Fitting a nanobody to the strands of a DUF3601 protein

The surface this nanobody covers is a patch of beta strands, bordered by loops and short stretches of helix, on a DUF3601 domain-containing protein from a Chitinophagaceae bacterium. It offers aromatic rings, a methionine, several polar side chains and some exposed backbone. None of these binders has been made or tested, so every structure and binding effect here is a prediction.

The target sequence is: MTLQEFSLLPESDKATFVWSGKFQTYRNEEGFTIMLYKVEDFYVEVYYETNTNKRIAFIPIDKARRAELYFEFILN

The starting nanobody is: QVQLVETGGGLVQAGGSLRLSCAASGRTSSIKNMAWFRQAPGTEREFVALIIENGLAAYADSVKGRFVISRDNDKNMAYLQMNSLKSEDTAIYYCGADLRPNVNIDYLDKQYDYWGQGTQVTVSS

Residues are numbered sequentially along each chain, without an antibody numbering scheme. At the start, the binder's CDR2 loop lies over target F23, Y26 and M35 and reaches T33, Y48 and N53. CDR3 follows the target strand from F23 to N28, largely through backbone hydrogen bonds. N33 in CDR1 hydrogen bonds to target Y26, and framework K64 meets target W19 and G21. Each variant is built on the current lead, the best design so far, and compared with it.

With N33K in CDR1, the binder is predicted to bind the target less well. The asparagine's hydrogen bond to target Y26 gives way to simple packing by the lysine, and binder I52 loses touch with target M35. A long, charged side chain seems a poor substitute for a short amide beside this ring. The starting design remains the lead.

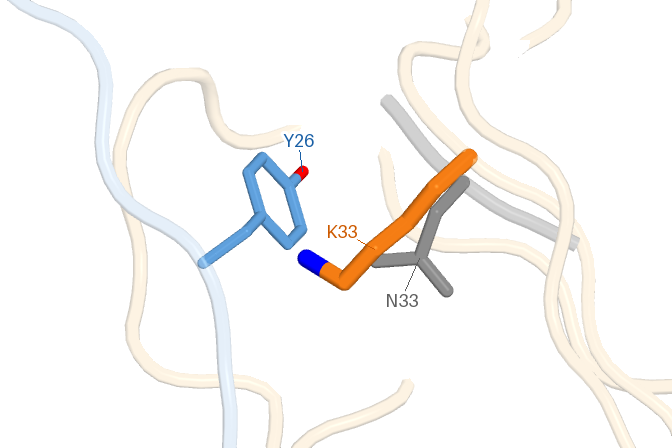
N33K beside target Y26, with the old side chain in gray, the new one in orange and target residues in blue. These views use one predicted model apiece and draw its polar contacts as dashes; the text goes by what most predictions agree on, which may be fewer bonds.

Once V103P is introduced in CDR3, the modelled binder holds the target more loosely. The valine rests against target Y26 and makes a backbone hydrogen bond to T25, whereas the proline only grazes T25. Binder P101 also loses its backbone bond to target N28. Proline has no backbone NH and restricts the shape of a loop, either of which could disturb the fit along the strand. The valine stays.

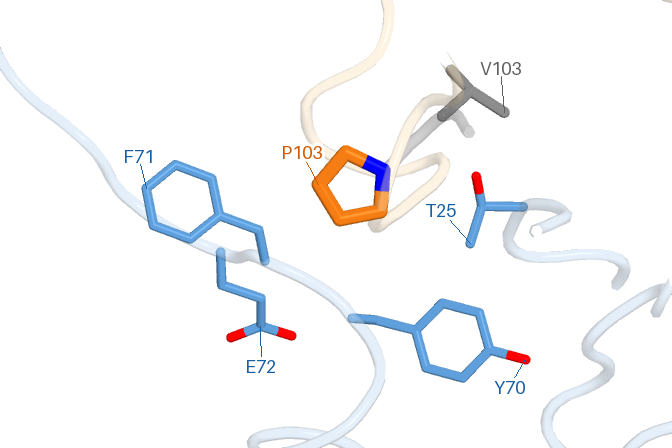
V103P with target T25, Y70, F71 and E72, the old binder overlaid on the new pose.

Predicted affinity following A58N in CDR2 turns out far lower. The alanine sits against target F23, and with asparagine there the complex has no reliable modelled arrangement. That leaves no new contacts to interpret, though a larger, polar group may be hard to accommodate against the phenyl ring. A58 is kept.

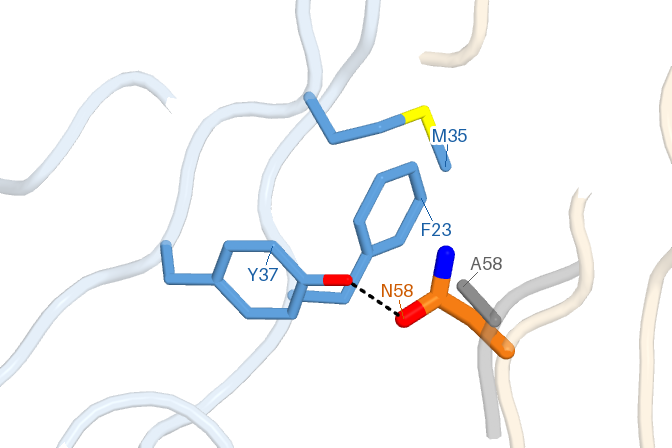
A58N near target F23, M35 and Y37.

Together, D98S, P101S and N102S in CDR3 leave predicted affinity about the same. Position 98 makes no lasting contact either way. S101 keeps the proline's backbone bond to target N28 but loses the one to Y26. Position 102 goes from touching target R27 and F73 to touching Y26 and F73. The substitutions could each be neutral or could offset one another, and the lead does not change.

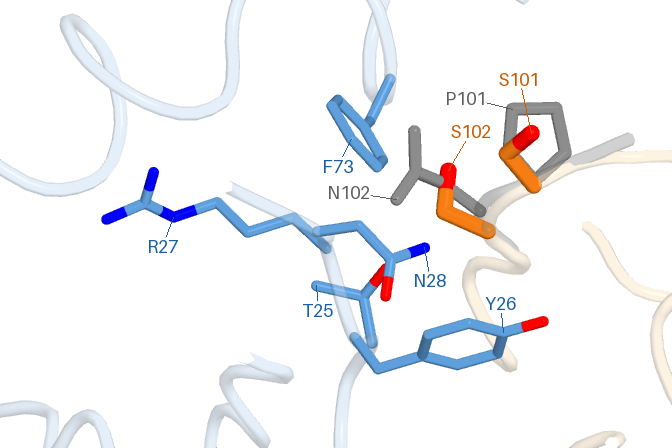
N102S and P101S with target T25, Y26, R27, N28 and F73.

With E53W in CDR2 and Y107N and Y112M in CDR3, the binder is predicted to outbind the current lead. E53 has no stable contact, but the tryptophan reaches target T50. Position 107 gives up a faint touch on target N76, and 112 stays clear of the target. Elsewhere, binder D106 gains a salt bridge to target K22, while binder I52 loses M35. The added packing and charge pair may help, but no single substitution can take the credit. All three carry forward in the new lead.

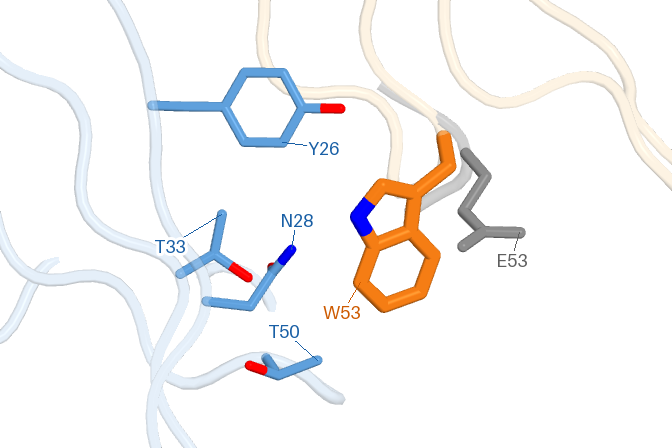
E53W with target Y26, N28, T33 and T50.

Against the target, the variant with L56V in CDR2 and N104I and I105M in CDR3 is predicted to perform far worse than the current lead. L56 spans target T33, M35, Y48 and N53, and the shorter valine misses T33. I104 settles against target F73, which the asparagine only brushes. M105 preserves the isoleucine's packing on target F23 and Q24 and its backbone pairing with Q24. The salt bridge from binder D106 disappears. The lost contacts may matter, but the blame cannot be divided, and none of the three is kept.

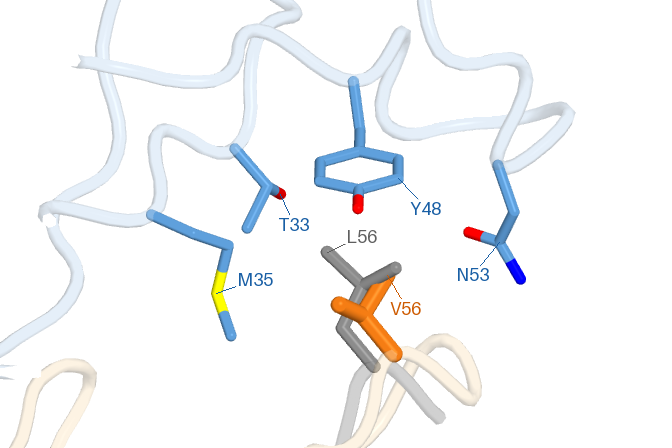
L56V among target T33, M35, Y48 and N53.

With N33R, the binder is expected to bind much less well. Like the asparagine in the current lead, arginine both hydrogen bonds to target Y26 and lies against it, although binder V103 loses contact with target F23. So a hydrogen bond here is not enough. Lysine and arginine both fall short, which suggests that their length or positive charge is the trouble. N33 stays.

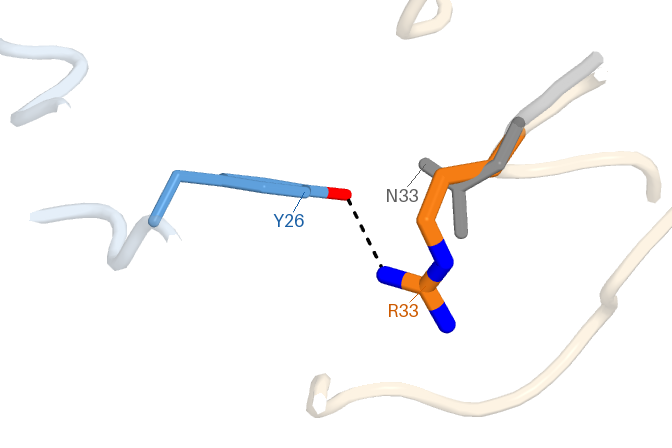
N33R next to target Y26.

Once I52Y is made in CDR2, predicted binding becomes far weaker. The isoleucine leans on target Y26, while the tyrosine variant yields no trustworthy pose. A plausible reading is that the space beside Y26 fits a compact aliphatic group and has no room for another ring. The lead keeps I52.

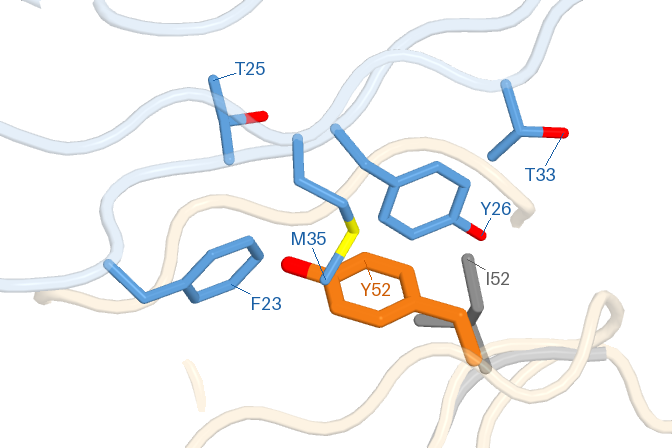
I52Y overlaid on the earlier design's pose, with target F23, T25, Y26, T33 and M35.

Computed affinity following A57L and A58E in CDR2, plus P101H in CDR3, is much lower. Position 57 remains marginal, skimming target M35 and no longer Y37. H101 retains the backbone bond to target N28. E58 keeps the contact with target F23, adds M35 and Y37, and hydrogen bonds to Y37, while binder K64 loses its bond to the backbone of target G21. Placing a carboxylate among these greasy side chains may cost more than the new contacts return, though the other substitutions could contribute. The set is dropped.

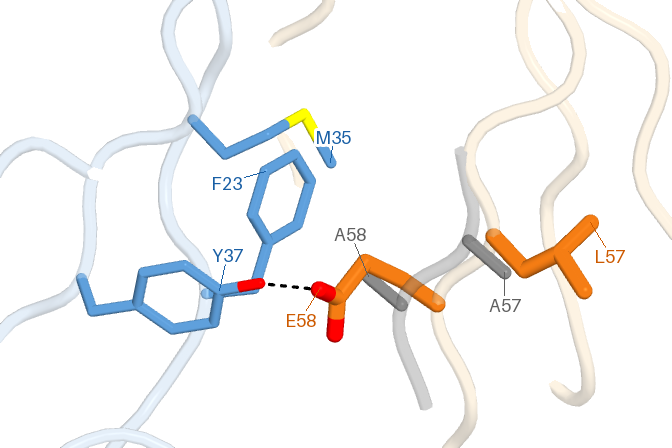
A58E and A57L with target F23, M35 and Y37.

Combining I52L and G55S in CDR2 with V103S in CDR3 sharply lowers predicted affinity. The binder takes up a different pose. L52 touches target T33 in place of Y26, and position 55 still just grazes target N53. S103 gives up the valine's packing on target F23 and Y26 and its backbone bond to T25, and hydrogen bonds to N28 instead. Losing the hydrophobic contacts at both 52 and 103 may be what lets the binder shift. The lead is unchanged.

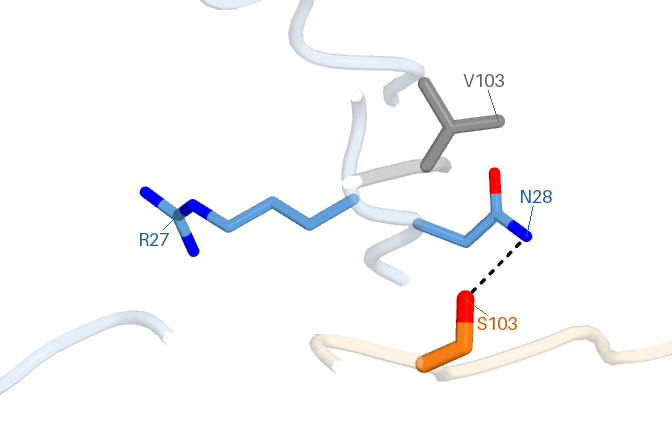
V103S with target R27 and N28, the old binder overlaid on the new pose.

With N54D in CDR2, the binder appears to roughly match the current lead in predicted binding. Aspartate keeps the hydrogen bond to target T33, packs against that residue, and retains the backbone bond to target N53. The side-chain bond to N53 is lost, apparently at little net cost, perhaps because the two residues have nearly the same shape. With no clear gain, N54 stays.

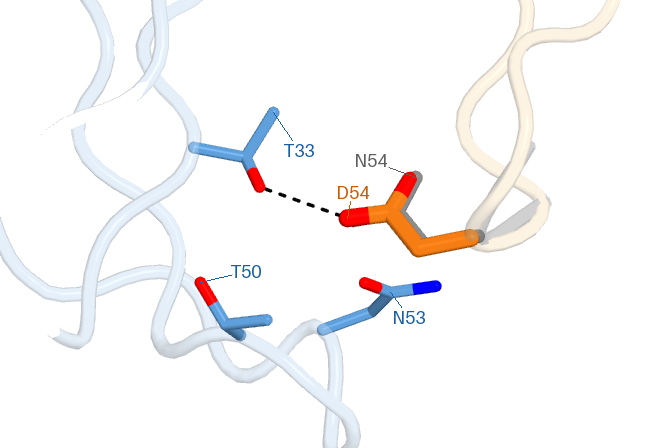
N54D with target T33, T50 and N53.

The L56I variant is predicted to perform worse than the current lead. Both isomers touch target T33, M35, Y48 and N53, so the contacts do not explain the drop. Isoleucine branches closer to the backbone, as does the valine tried earlier, and that shape may fit this spot less comfortably. Leucine is retained.

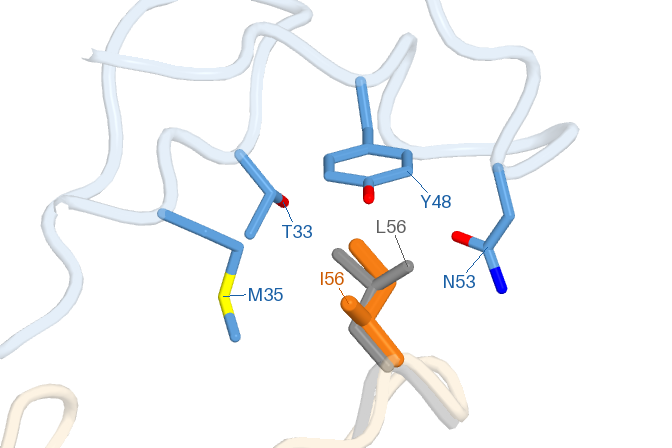
L56I among target T33, M35, Y48 and N53.

With I52L, N54H and A58I, all in CDR2, the modelled binder binds far less well. Locally, each gains something. L52 adds target M35 to Y26, I58 adds M35 to F23, and H54 keeps the asparagine's hydrogen bonds while packing against target T33 and T50. However, binder N33, L50 and K64 lose their packing on target Y26, F23 and W19, respectively. Extra bulk in CDR2 may be propping the rest of the binder away from the surface. These substitutions are left behind.

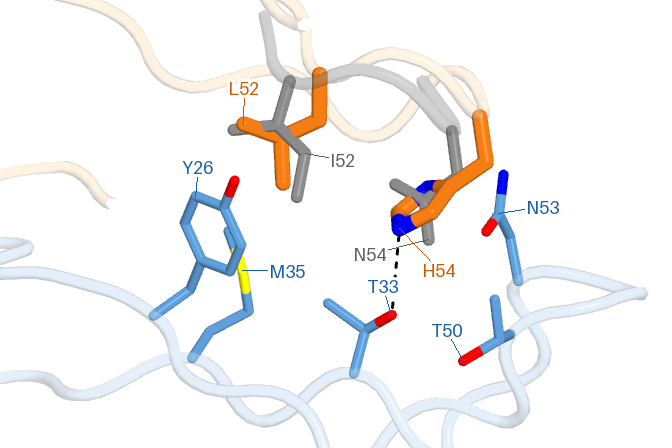
N54H and I52L with target Y26, T33, M35, T50 and N53.

Once N54K and L56V in CDR2 are joined by P101T in CDR3, the predicted grip is much looser. K54 keeps the backbone bond to target N53 but loses the side-chain bonds to T33 and N53. It lies against target T50, which binder W53 no longer touches. V56 again falls short of target T33, while T101 preserves the backbone bond to target N28. Both CDR2 substitutions thus let go of T33, a possible cause that this combination cannot isolate. The lead stands.

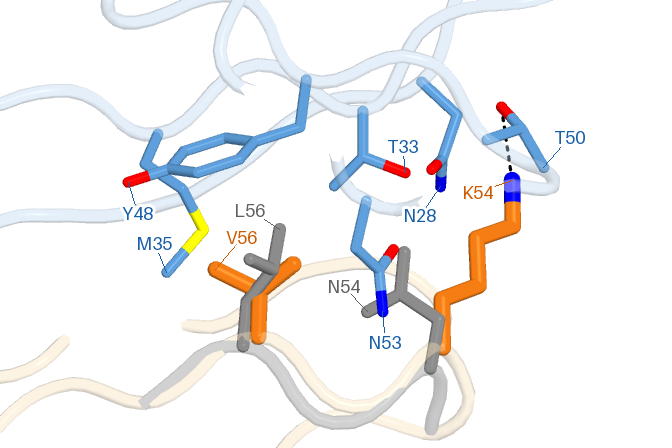
L56V and N54K with target N28, T33, M35, Y48, T50 and N53.

Predicted affinity following K32N in CDR1, G55Q in CDR2 and V103Y in CDR3 comes out far lower. Positions 32 and 55 remain on the fringe, near target Y26 and N53 respectively. Y103 keeps the valine's contacts and adds a backbone pairing with target Y26. Binder L50 also reaches Y26, while D106 loses its salt bridge. These contacts hardly account for so large a fall, and the bulky ring or the loss of a flexible glycine might strain the loops. Nothing carries forward.

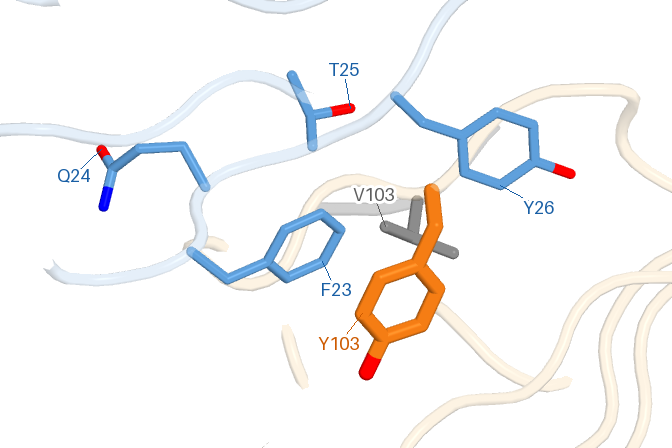
V103Y with target F23, Q24, T25 and Y26.

Making W53N in CDR2 leaves predicted affinity about where it is. The tryptophan's contact with target T50 disappears, and the asparagine finds no consistent partner. That contact therefore seems dispensable, which cautions against crediting the tryptophan's packing for the earlier three-substitution gain. The lead keeps W53.

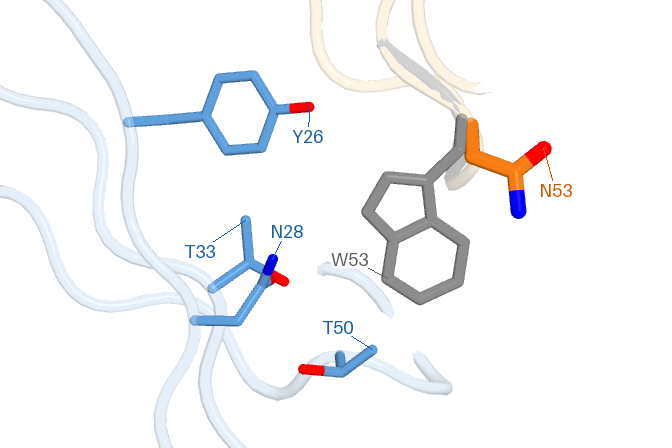
W53N with target Y26, N28, T33 and T50.

With N102S alone in CDR3, the binder is predicted to outbind the current lead. The asparagine touches target F73 and hydrogen bonds to Y26 through its own backbone. Serine gives up F73, and its hydroxyl bonds to target T25 and the backbone of Y26. A short polar side chain seems well placed to reach the strand here. The same substitution brought no net gain alongside D98S and P101S on the starting design, where it did not form these bonds, so its benefit probably depends on its surroundings. This variant becomes the lead.

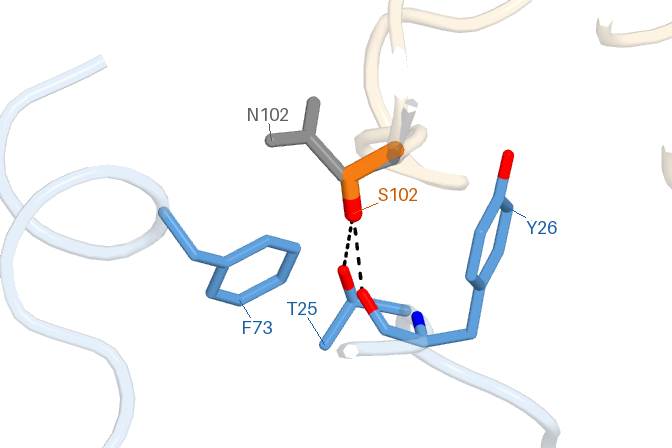
N102S with target T25, Y26 and F73.

The variant with I52Y, N54G and Y59F is predicted to perform far worse than the current lead. In the lead, these CDR2 positions touch target Y26, T33 and N53, and W19, respectively. The variant has no dependable pose. I52Y had that effect by itself and may be sufficient here, so little can be learned about the other two substitutions. None is kept.

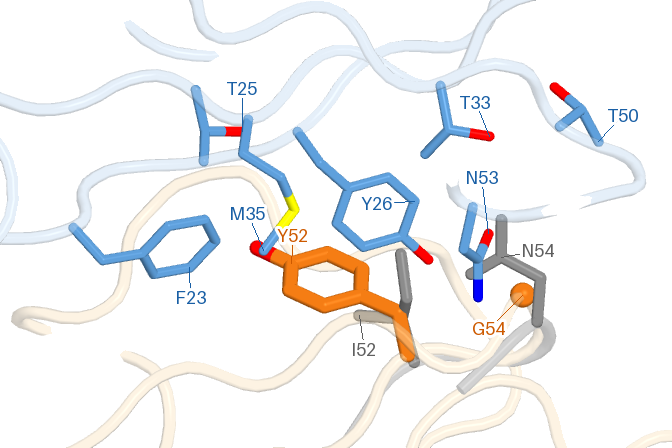
I52Y and N54G overlaid on the earlier design's pose, with target F23, T25, Y26, T33, M35, T50 and N53.

The best design overall carries E53W, N102S, Y107N and Y112M. It is predicted to bind far better than the starting nanobody, and its interface is modelled with confidence.

Its sequence is: QVQLVETGGGLVQAGGSLRLSCAASGRTSSIKNMAWFRQAPGTEREFVALIIWNGLAAYADSVKGRFVISRDNDKNMAYLQMNSLKSEDTAIYYCGADLRPSVNIDNLDKQMDYWGQGTQVTVSS

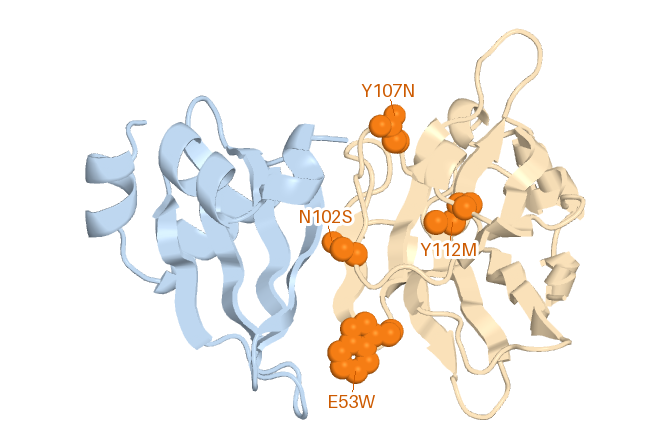
The final complex, with the target in pale blue, the binder in pale orange and the side chains that differ from the start as orange spheres.

For this target, the predictions favor modest hydrophobic side chains around its F23, Y26 and M35. On the binder, that means isoleucine at 52, leucine at 56, alanine at 58 and valine at 103, supported by L50. They also favor a CDR3 that follows the target strand, with backbone hydrogen bonds from 101, 103 and 105 and a serine at 102 reaching target T25 and Y26. Short polar residues suit the other hydrogen-bonding sites: asparagine at 33 for target Y26, and asparagine or aspartate at 54 for target T33. Binder Y59 and K64 cover target W19 throughout the final model, though neither was varied alone, and position 53 accepts either tryptophan or asparagine.

The predictions argue against long, positively charged residues at binder position 33, tyrosine at 52, isoleucine at 56, asparagine at 58 and proline at 103. Larger residues at 58 and 103 also fare badly in combinations, where their share of the loss is uncertain. On this surface, the models tend to favor side chains that fit closely and leave neighbouring contacts intact over those that simply touch more of the target.